Interviewer: The target is a cyclic nucleotide-binding domain-containing protein from Anaerostipes hadrus, or possibly one domain of it, with this sequence: MEGFENINISEHCKQRYVERMKDITDRQELRRYIVLYEQDIIQNIRKMLQFGEIIYTGKNFEAKDNKIIHIILNGAWLVFVGKDSQTAITMYKIDLGLDEDFNKDYIQKFLEKLKGIDQEYQEQEEDIRNSVLEMDQEMEECDEKIEEHQKLIRDYENRKAGIKESKRSLDVYLNEIDLKRRDIISRLICKKAM

The binder is a nanobody, which starts as: QVQLQESGGGSVQAGGSLTLSCAASGYTENIEVMGWFRQAPGKENEGVAAIFIFFDATTYADSVKGRFTISRDNAKDTVYLRMNSLKPEDTAIYYCASVTRLPGLPGFQTYWGQGTQVTVSS

In silico complex, binder last:
């Protein structure tokens, strides 16, 4: 498995390795063991990653961040690796407290179920991606039609405004003629003959 | 905690049949596995049969395949081991086991029954 030969091993992961694989839970003894055998611990975890199988890549569902992790299975061991940090974060043993054969059967059933779900996910992801592309395309076509109709609306609004101005001009002209009529009548009314 | 109560053990002639039962009580909501184990005098504990509850799948030791059947009563937290075509080699104390994932605790918690004797005479 490429990319794990030089992976960083966190202090937490070293502690879990010693605690769970070496069964050392006393805090002083655990620290002393790490100090004495740090390079062995690092190399062993790196080998577990190198010869393991990635069974999950995705968001860290145990943390509320967007960081991507790999989960690597080696035998009954799970090792969690931060993708961007390139660091082994923690490790767990899948241990039912049963005999070794039943523990192996449990892990195998887990892997079979996971593989089926992964296949379905990949099939659905591709189909959904294609559907979303078609949806995006249709949305773009709608945007274009909306723009066309908005242009038409603006054109009719402009036409109405022009007609309104023309009507006002005609009203002004007619009023000018009417003022001339009224002026002549006013001159007639103000005659002195009388 | 989970408490396990076995029953159904006893003595039988070779070729005979017995059915063991195991009732689980207490905190049973997150049981992942229920199974049967046995220990003959002077020998190590060995797995006989188990049900992986999430997967609704069973597994058996090679020595009992085709002769033993494990089943579960979904309405009761009880598993059964139907043992047919019994052999003297099947003589052992049979233990029920459950594997539970408890909220907030790391890993699995394994609980064992007290055991029930099965004796198969030739």
């Amino acid at each position: 498995m490429e990319g794990f030969e030089n992976i960083n091993i966190s202090e937490h992961c070293k502690q879990r390795y010693v605690e769970r694989m070496k069964d050392i839970t006393d805090r002083q003894e655990l620290r002393r063991y790490i100090v004495l055998y740090e390079q062995d611990i690092i190399q062993n975890i790196r080998k577990m990653l190198q010869f393991g199988e990635i069974i999950y890549t995705g968001k860290n569902f145990e943390a509320k961040d967007n960081k991507i992790i790999h989960i690597i299975l080696n035998g009954a061991w799970l090792v969690f690796v931060g993708k961007d940090s390139q660091t082994a974060i923690t490790m767990y043993k899948i241990d039912l407290g049963l005999d070794e054969d039943f523990n192996k059967d449990y892990i195998q059933k887990f892997l079979e179920k996971l593989k089926g779900i992964d296949q379905e996910y990949q099939e659905q992801e591709e189909d959904i991606r294609n559907s979303v592309l078609e949806m995006d395309q249709e949305m773009e076509e709608c945007d274009e039609k909306i723009e066309e109709h908005q242009k038409l609306i603006r054109d009719y609004e402009n036409r109405k405004a022009g007609i309104k101005e023309s009507k006002r001009s005609l009203d002004v002209y007619l009023n000018e003629i009417d003022l001339k009529r009224r002026d002549i009548i006013s001159r007639l009314i103000c005659k002195k003959a009388m | 905690q989970v408490q396990l109560q076995e029953s159904g053990g006893g003595s039988v002639q070779a070729g005979g049949s017995l059915t063991l039962s195991c009732a689980a009580s207490g905190y049973t909501e997150n049981i992942e596995v229920m199974g049967w184990f046995r220990q003959a005098p002077g020998k190590e504990n060995e797995g006989v049969a188990a049900i992986f509850i999430f997967f609704d799948a069973t597994t058996y030791a090679d020595s009992v395949k085709g002769r033993f059947t494990i089943s579960r009563d979904n309405a009761k937290d009880t598993v059964y081991l139907r043992m047919n075509s019994l052999k003297p080699e099947d003589t052992a104390i049979y233990y029920c086991a459950s594997v539970t994932r408890l909220p907030g605790l790391p890993g699995f918690q394994t609980y064992w029954g007290q055991g029930t004797q099965v004796t198969v005479s030739s």

Where do they meet?

Designer: On the target's loop around Leu96, Leu98 and Asp99, and the adjoining helix bearing Phe102, Asp105, Tyr106, Lys109, Phe110 and Lys113. The nanobody's CDR2 lies along the helix, CDR3 covers the loop, and CDR1 and the framework also contribute. Numbering is sequential along each chain, not by an antibody scheme. All structures and effects on binding here are a model's presumably reasonable guesses, not measurements.

Interviewer: The first step changes the binder's CDR2: methionine in place of Phe55 and proline in place of Ala57. What happens?

Designer: Predicted affinity falls sharply. Phe55 lies against the target's Tyr106, Lys109, Phe110 and Lys113, and Ala57 against its Lys109, but the variant cannot be placed reliably. Proline may distort the backbone, though either change could be responsible. The starting design remains the current lead.

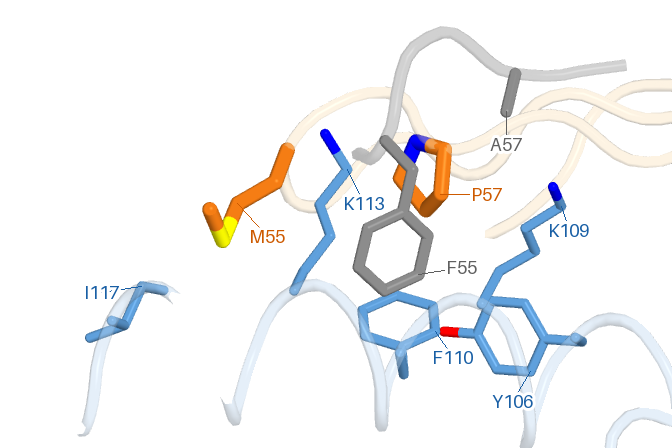
Methionine at 55 and proline at 57 near target Tyr106, Lys109, Phe110 and Lys113, with old side chains gray, new ones orange and target residues blue. The close-ups each come from a single predicted structure, whose polar contacts are dashed; the description keeps to bonds found in a majority of the models.

Interviewer: What about leucine in place of Phe55, with phenylalanine in place of Thr58?

Designer: Predicted affinity rises, and this becomes the current lead. Leucine keeps the ring's partners with less bulk, plausibly suiting the target's aromatic rings and greasy lysine stems. Phe58 only grazes the helix. The binder's Glu32 also gains a hydrogen bond to target Tyr106, and its Phe54 reaches target Lys113. Neither change can take sole credit.

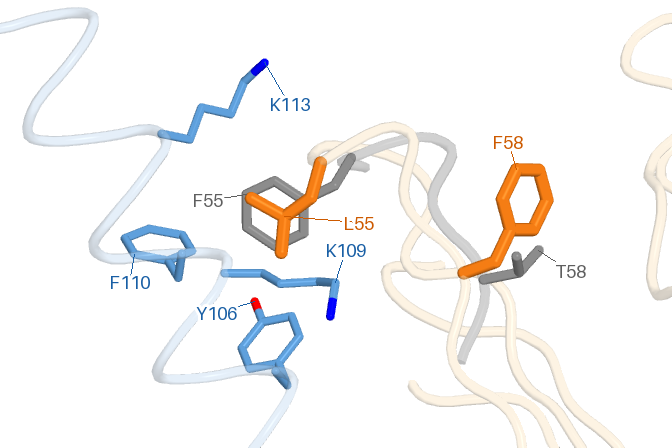
Leucine at 55 and phenylalanine at 58, with target Tyr106, Lys109, Phe110 and Lys113.

Interviewer: And glutamine in place of Thr59, also in CDR2?

Designer: That lowers predicted affinity, so threonine stays. It rests on the target's Phe102 and hydrogen-bonds to its Asp105. Glutamine touches both but loses the bond, probably because its polar group sits too far out.

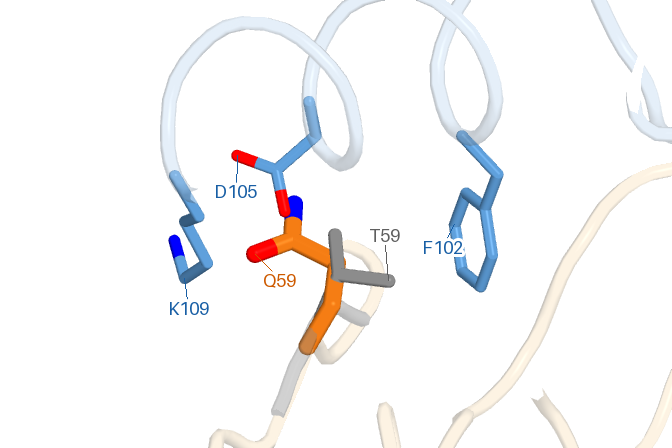
Glutamine at 59, with target Phe102, Asp105 and Lys109.

Interviewer: Next come phenylalanine in place of Leu55, aspartate in place of Phe58 and, in CDR3, glutamate in place of Pro103 and tyrosine in place of Phe108.

Designer: Predicted affinity falls, and none is kept. Position 55 retains its partners, and neither new acid finds one. Tyr108 still covers the target's Leu96 and adds a hydrogen bond to its Tyr106, but the binder's Glu32 and Val33 lose that tyrosine. The new bond may merely displace an old one.

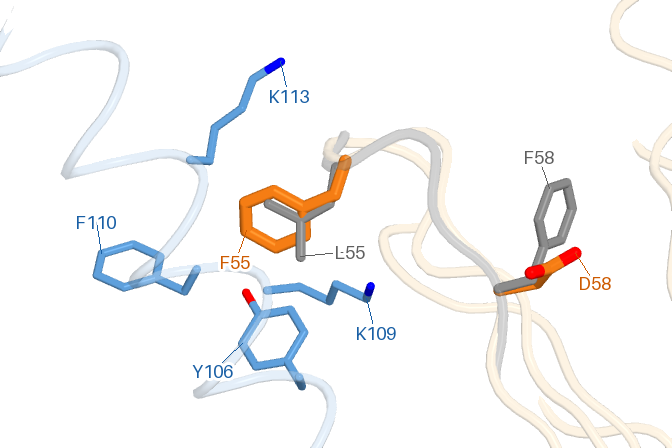
Phenylalanine at 55 and aspartate at 58, with target Tyr106, Lys109, Phe110 and Lys113.

Interviewer: How about isoleucine in place of Phe54 and asparagine in place of Phe108?

Designer: A steep fall in predicted affinity rules the pair out. Ile54 gives up the ring's contact with target Lys113. Asn108 bonds to the backbone of target Asp95 but no longer covers Leu96, and the binder's Glu32 and Val33 again lose target Tyr106. Polar bonds may be poor compensation for the lost hydrophobic packing.

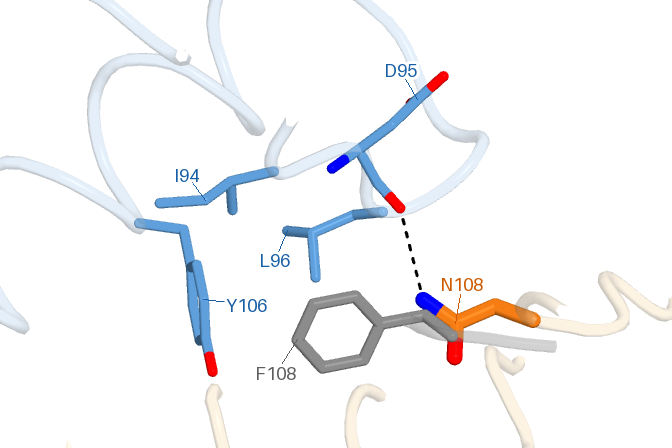
Asparagine at 108, with target Ile94, Asp95, Leu96 and Tyr106.

Interviewer: Suppose we put threonine in place of Phe58, alanine in place of Val99, arginine in place of Pro103 and histidine in place of Gly104.

Designer: Predicted affinity rises, and all four enter the current lead. Ala99 still touches the target's Leu96 and Leu98, while the binder's Val33 gains target Leu98 and its Phe37 regains target Asp99. A smaller side chain may let the surfaces settle closer. Thr58 only brushes the target, and Arg103 and His104 have no stable partners, but the changes aren't separated.

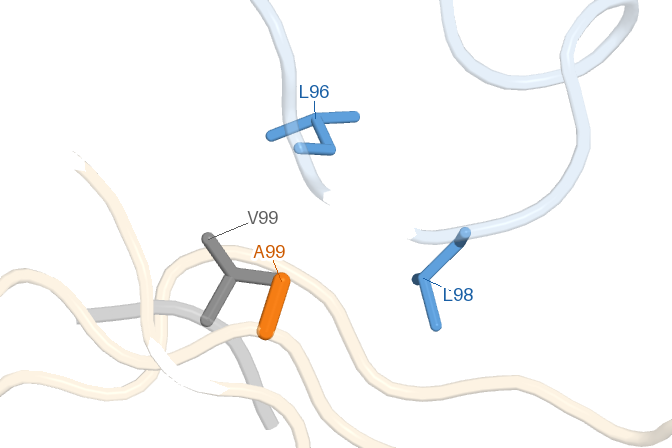
Alanine at 99, with target Leu96 and Leu98.

Interviewer: Then isoleucine in place of Ala99?

Designer: Predicted affinity drops a long way, so alanine stays. Isoleucine touches the same target leucines, but the binder's Val33 loses both, and its Phe37 loses target Asp99. The extra bulk seems to prop the interface open.

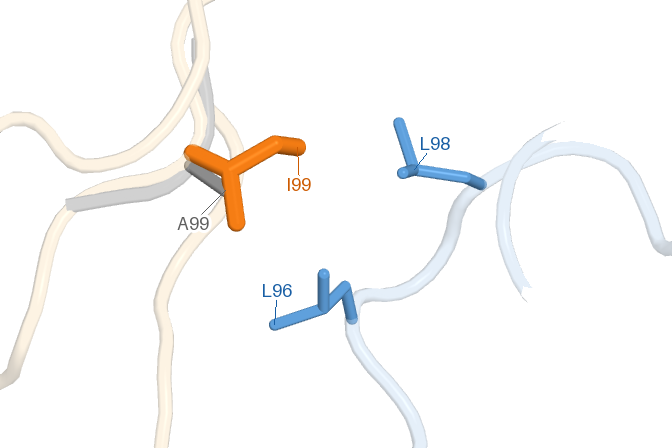
Isoleucine at 99 with target Leu96 and Leu98, the old binder laid onto the new pose.

Interviewer: In CDR2, what of lysine in place of Phe52, valine in place of Leu55, tyrosine in place of Ala57 and phenylalanine in place of Thr59?

Designer: Predicted affinity falls heavily, and the set is discarded. No dependable pose emerges, so I can only infer why. Phe52 lies across the target's Asp105, Tyr106 and Lys109, where lysine could bring like charges together. Rings at 57 and 59 may crowd the helix, and phenylalanine cannot supply threonine's hydrogen bond.

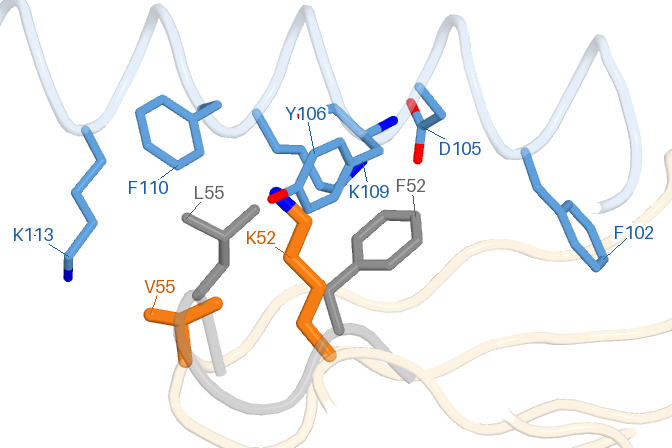
Lysine at 52 and valine at 55, laid onto the earlier pose, with target Phe102, Asp105, Tyr106, Lys109, Phe110 and Lys113.

Interviewer: And tyrosine in place of Phe54?

Designer: Predicted affinity holds about steady. Either ring leans on the target's Lys113, and the added hydroxyl finds no evident partner. The current lead keeps phenylalanine.

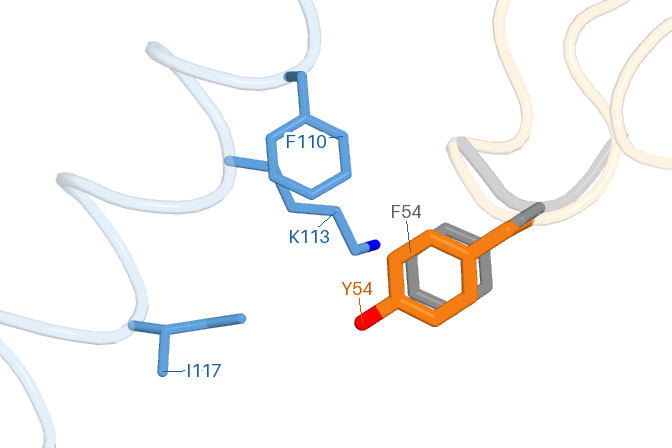
Tyrosine at 54, with target Phe110, Lys113 and Ile117.

Interviewer: In CDR1, what does leucine in place of Glu32 do?

Designer: It raises predicted affinity and joins the current lead. Glutamate's hydrogen bond to target Tyr106 gives way to hydrophobic contact with target Leu96, and the nanobody shifts. Phe54 leaves the target, but CDR3 engages further: the binder's Leu102 meets target Ile94, and its Arg103 forms a salt bridge with target Asp23 and a backbone hydrogen bond with target Asp95. The gain plausibly reflects that whole rearrangement.

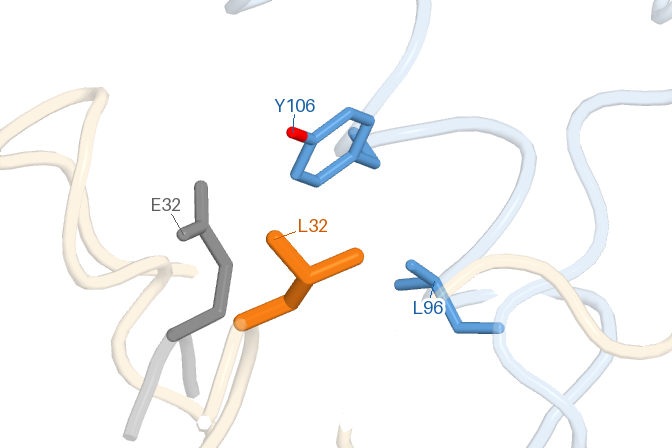
Leucine at 32, with target Leu96 and Tyr106.

Interviewer: In CDR3, how do proline in place of Ser98 and phenylalanine in place of Leu105 fare?

Designer: Predicted affinity goes down, and neither is retained. Position 98 still skims the target's Leu98, and position 105 still rests on its Tyr92. The binder's Arg103 loses target Gly97, but the contacts explain little.

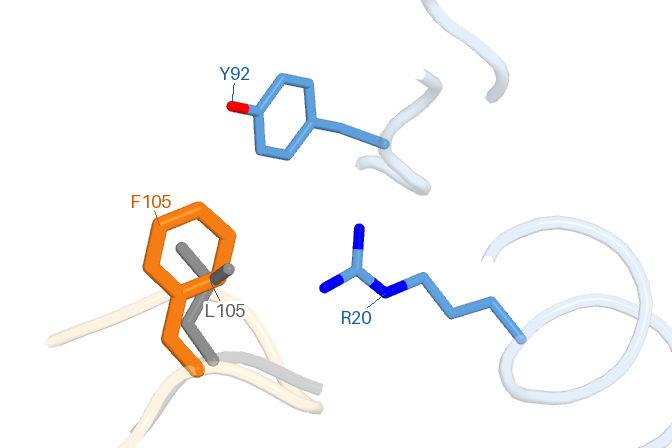
Phenylalanine at 105, with target Arg20 and Tyr92.

Interviewer: What about glycine in place of both Leu102 and His104?

Designer: The fall in predicted affinity is large, so both side chains stay. Leu102 covers the target's Ile94, and His104 now lies against its Arg20 and Lys93. The glycines hold neither spot, the pose moves, and the binder's Arg103 loses its bridge to target Asp23. A floppier loop may contribute too.

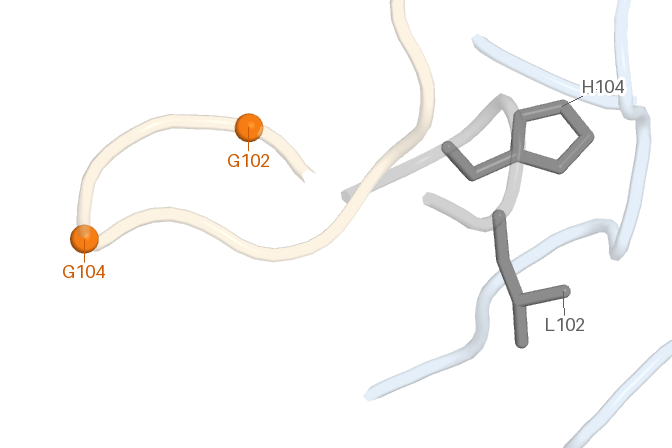
Glycines at 102 and 104, with the old binder laid onto the new pose and no target residue close enough to draw.

Interviewer: And arginine in place of Ala50, in CDR2?

Designer: Predicted affinity falls, leaving alanine in the current lead. Arginine keeps the contact with target Phe102 and adds a salt bridge to target Asp105. However, the nanobody shifts: its Thr59 loses target Phe102, and its Val33 and Ala99 lose target Leu98. Making room for arginine apparently costs more than the bridge returns.

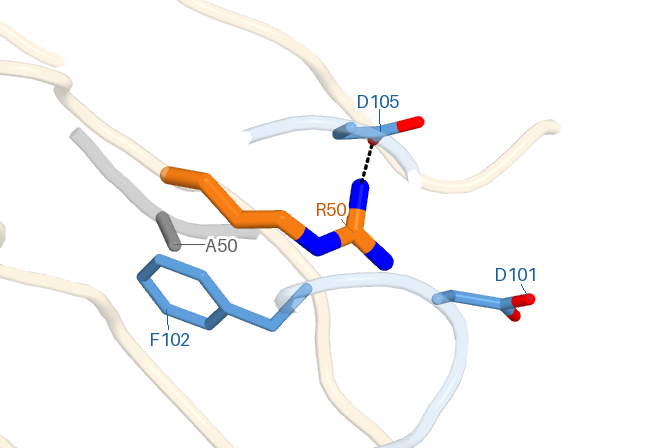
Arginine at 50, with target Asp101, Phe102 and Asp105.

Interviewer: Now proline in place of Leu32, threonine in place of Val33, asparagine in place of Arg101 and phenylalanine in place of Leu102.

Designer: Together they lower predicted affinity and are dropped. Positions 32 and 33 both release the target's Leu96, while 101 stays marginal. The new ring at 102 trades the target's Ile94 for its Asp95, Leu96 and Tyr106, and the binder's Arg103 loses target Asp23. Any of those losses could matter.

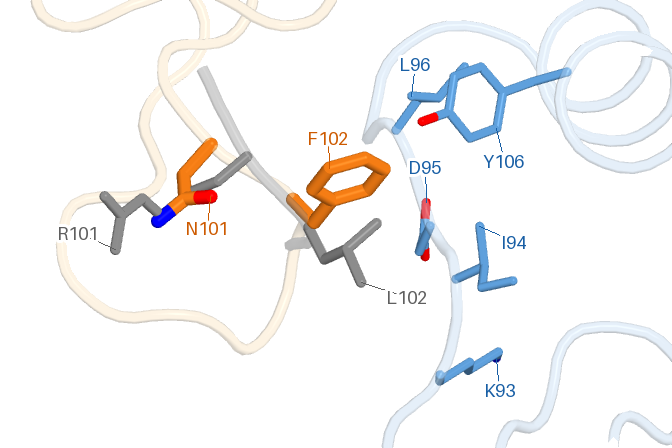
Phenylalanine at 102 and asparagine at 101, with target Lys93, Ile94, Asp95, Leu96 and Tyr106.

Interviewer: What follows from valine in place of Ala99, proline in place of Arg103, glycine in place of His104 and glutamate in place of Gln109?

Designer: Predicted affinity plunges, and the current lead stands. Arg103 bridges the target's Asp23 and Asp95, despite the like charge of its Lys93 nearby. Proline has neither the charge nor a backbone NH, and both it and Gly104 lose touch with the target. Position 109 makes no lasting contact either way. Val99 gains target Leu96, but in the shifted pose the binder's Val33 loses both target leucines, recalling isoleucine at 99.

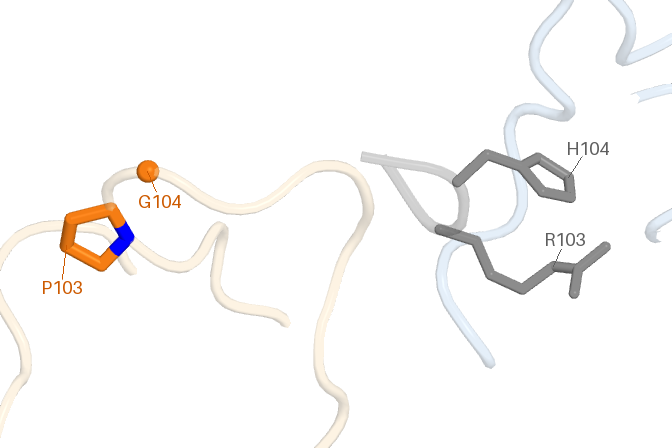
Proline at 103 and glycine at 104, with the old binder laid onto the new pose and no target residue close enough to draw.

Interviewer: And asparagine in place of Phe54, with arginine in place of Leu55?

Designer: Predicted affinity falls far, so both are set aside. The variant has no trustworthy pose. Phe54 lacks a regular partner by now, whereas Leu55 sits on the target's Tyr106, Lys109 and Phe110. I suspect the arginine, a positive charge on a greasy patch flanked by lysines, but it isn't tested alone.

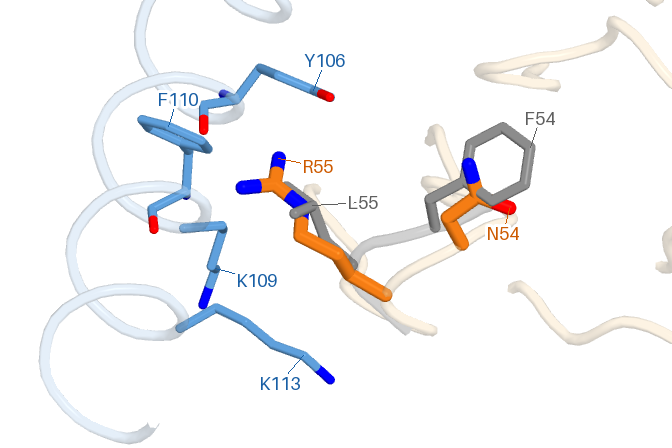
Arginine at 55 and asparagine at 54, laid onto the earlier pose, with target Tyr106, Lys109, Phe110 and Lys113.

Interviewer: How about leucine in place of Ser98?

Designer: That brings a sharp fall in predicted affinity, and serine stays. Serine just brushes the target's Leu98; leucine doesn't, and the binder's Ala99 loses that contact too. This hardly explains so large an effect, though bulk could disturb the base of CDR3.

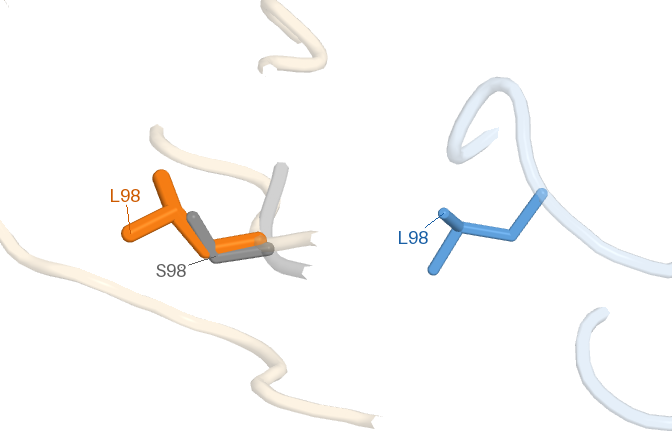
Leucine at binder position 98, with the target's Leu98.

Interviewer: And phenylalanine in place of Leu55, by itself?

Designer: Predicted affinity falls steeply, so leucine is kept. It fits against the target's Tyr106, Lys109 and Phe110, while the variant yields no convincing pose. Phenylalanine does fit in the starting design, so perhaps the shifted arrangement leaves less room for a ring.

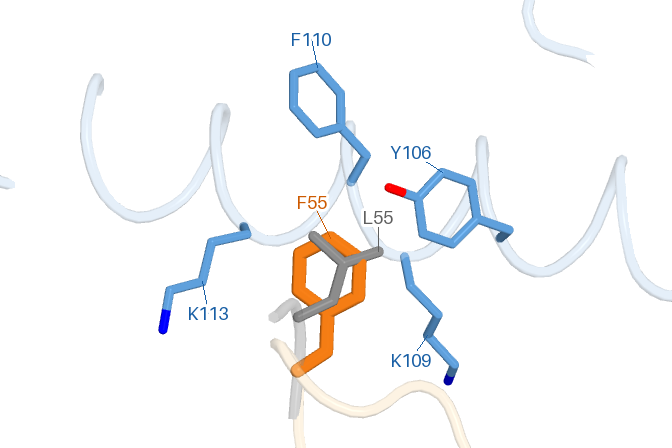
Phenylalanine at 55, with target Tyr106, Lys109, Phe110 and Lys113.

Interviewer: Which design comes out best overall?

Designer: The current lead, with a confidently modelled interface and predicted affinity far above the start. It carries Leu32, Leu55, Ala99, Arg103 and His104, with position 58 back at threonine: QVQLQESGGGSVQAGGSLTLSCAASGYTENILVMGWFRQAPGKENEGVAAIFIFLDATTYADSVKGRFTISRDNAKDTVYLRMNSLKPEDTAIYYCASATRLRHLPGFQTYWGQGTQVTVSS

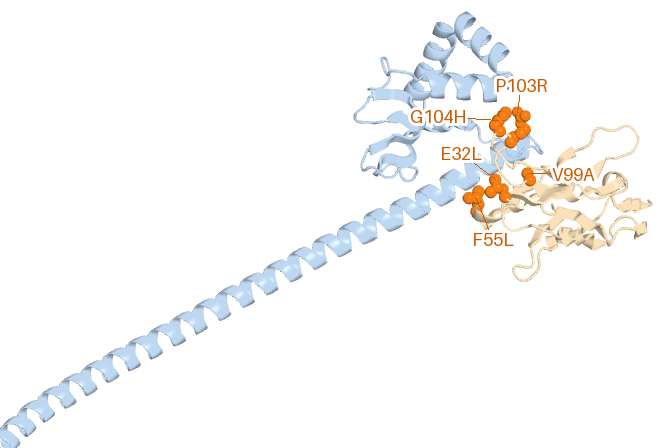
The final complex, target pale blue and binder pale orange, with side chains that differ from the start as orange spheres.

Interviewer: So what does this target want from a binder?

Designer: The predictions favor close hydrophobic cover of the target's Leu96 and Leu98, supplied by the binder's Leu32, Val33, Phe37 and Phe108, with a small alanine at 99. Along the target's helix, they favor a small residue at binder position 50, leucine at 55 beside the ring of Phe52, and threonine at 59 to bond with target Asp105.

Charges sit around that core: the binder's Asp56 pairs with target Lys113, and its Arg103 with target Asp23 and Asp95. Leu102 and His104 appear to brace that part of CDR3.

The predictions argue against extra bulk at binder positions 50, 55, 98 and 99, against stripping CDR3's contacting side chains down to glycine, and against gaining a polar bond at the expense of packing already in place.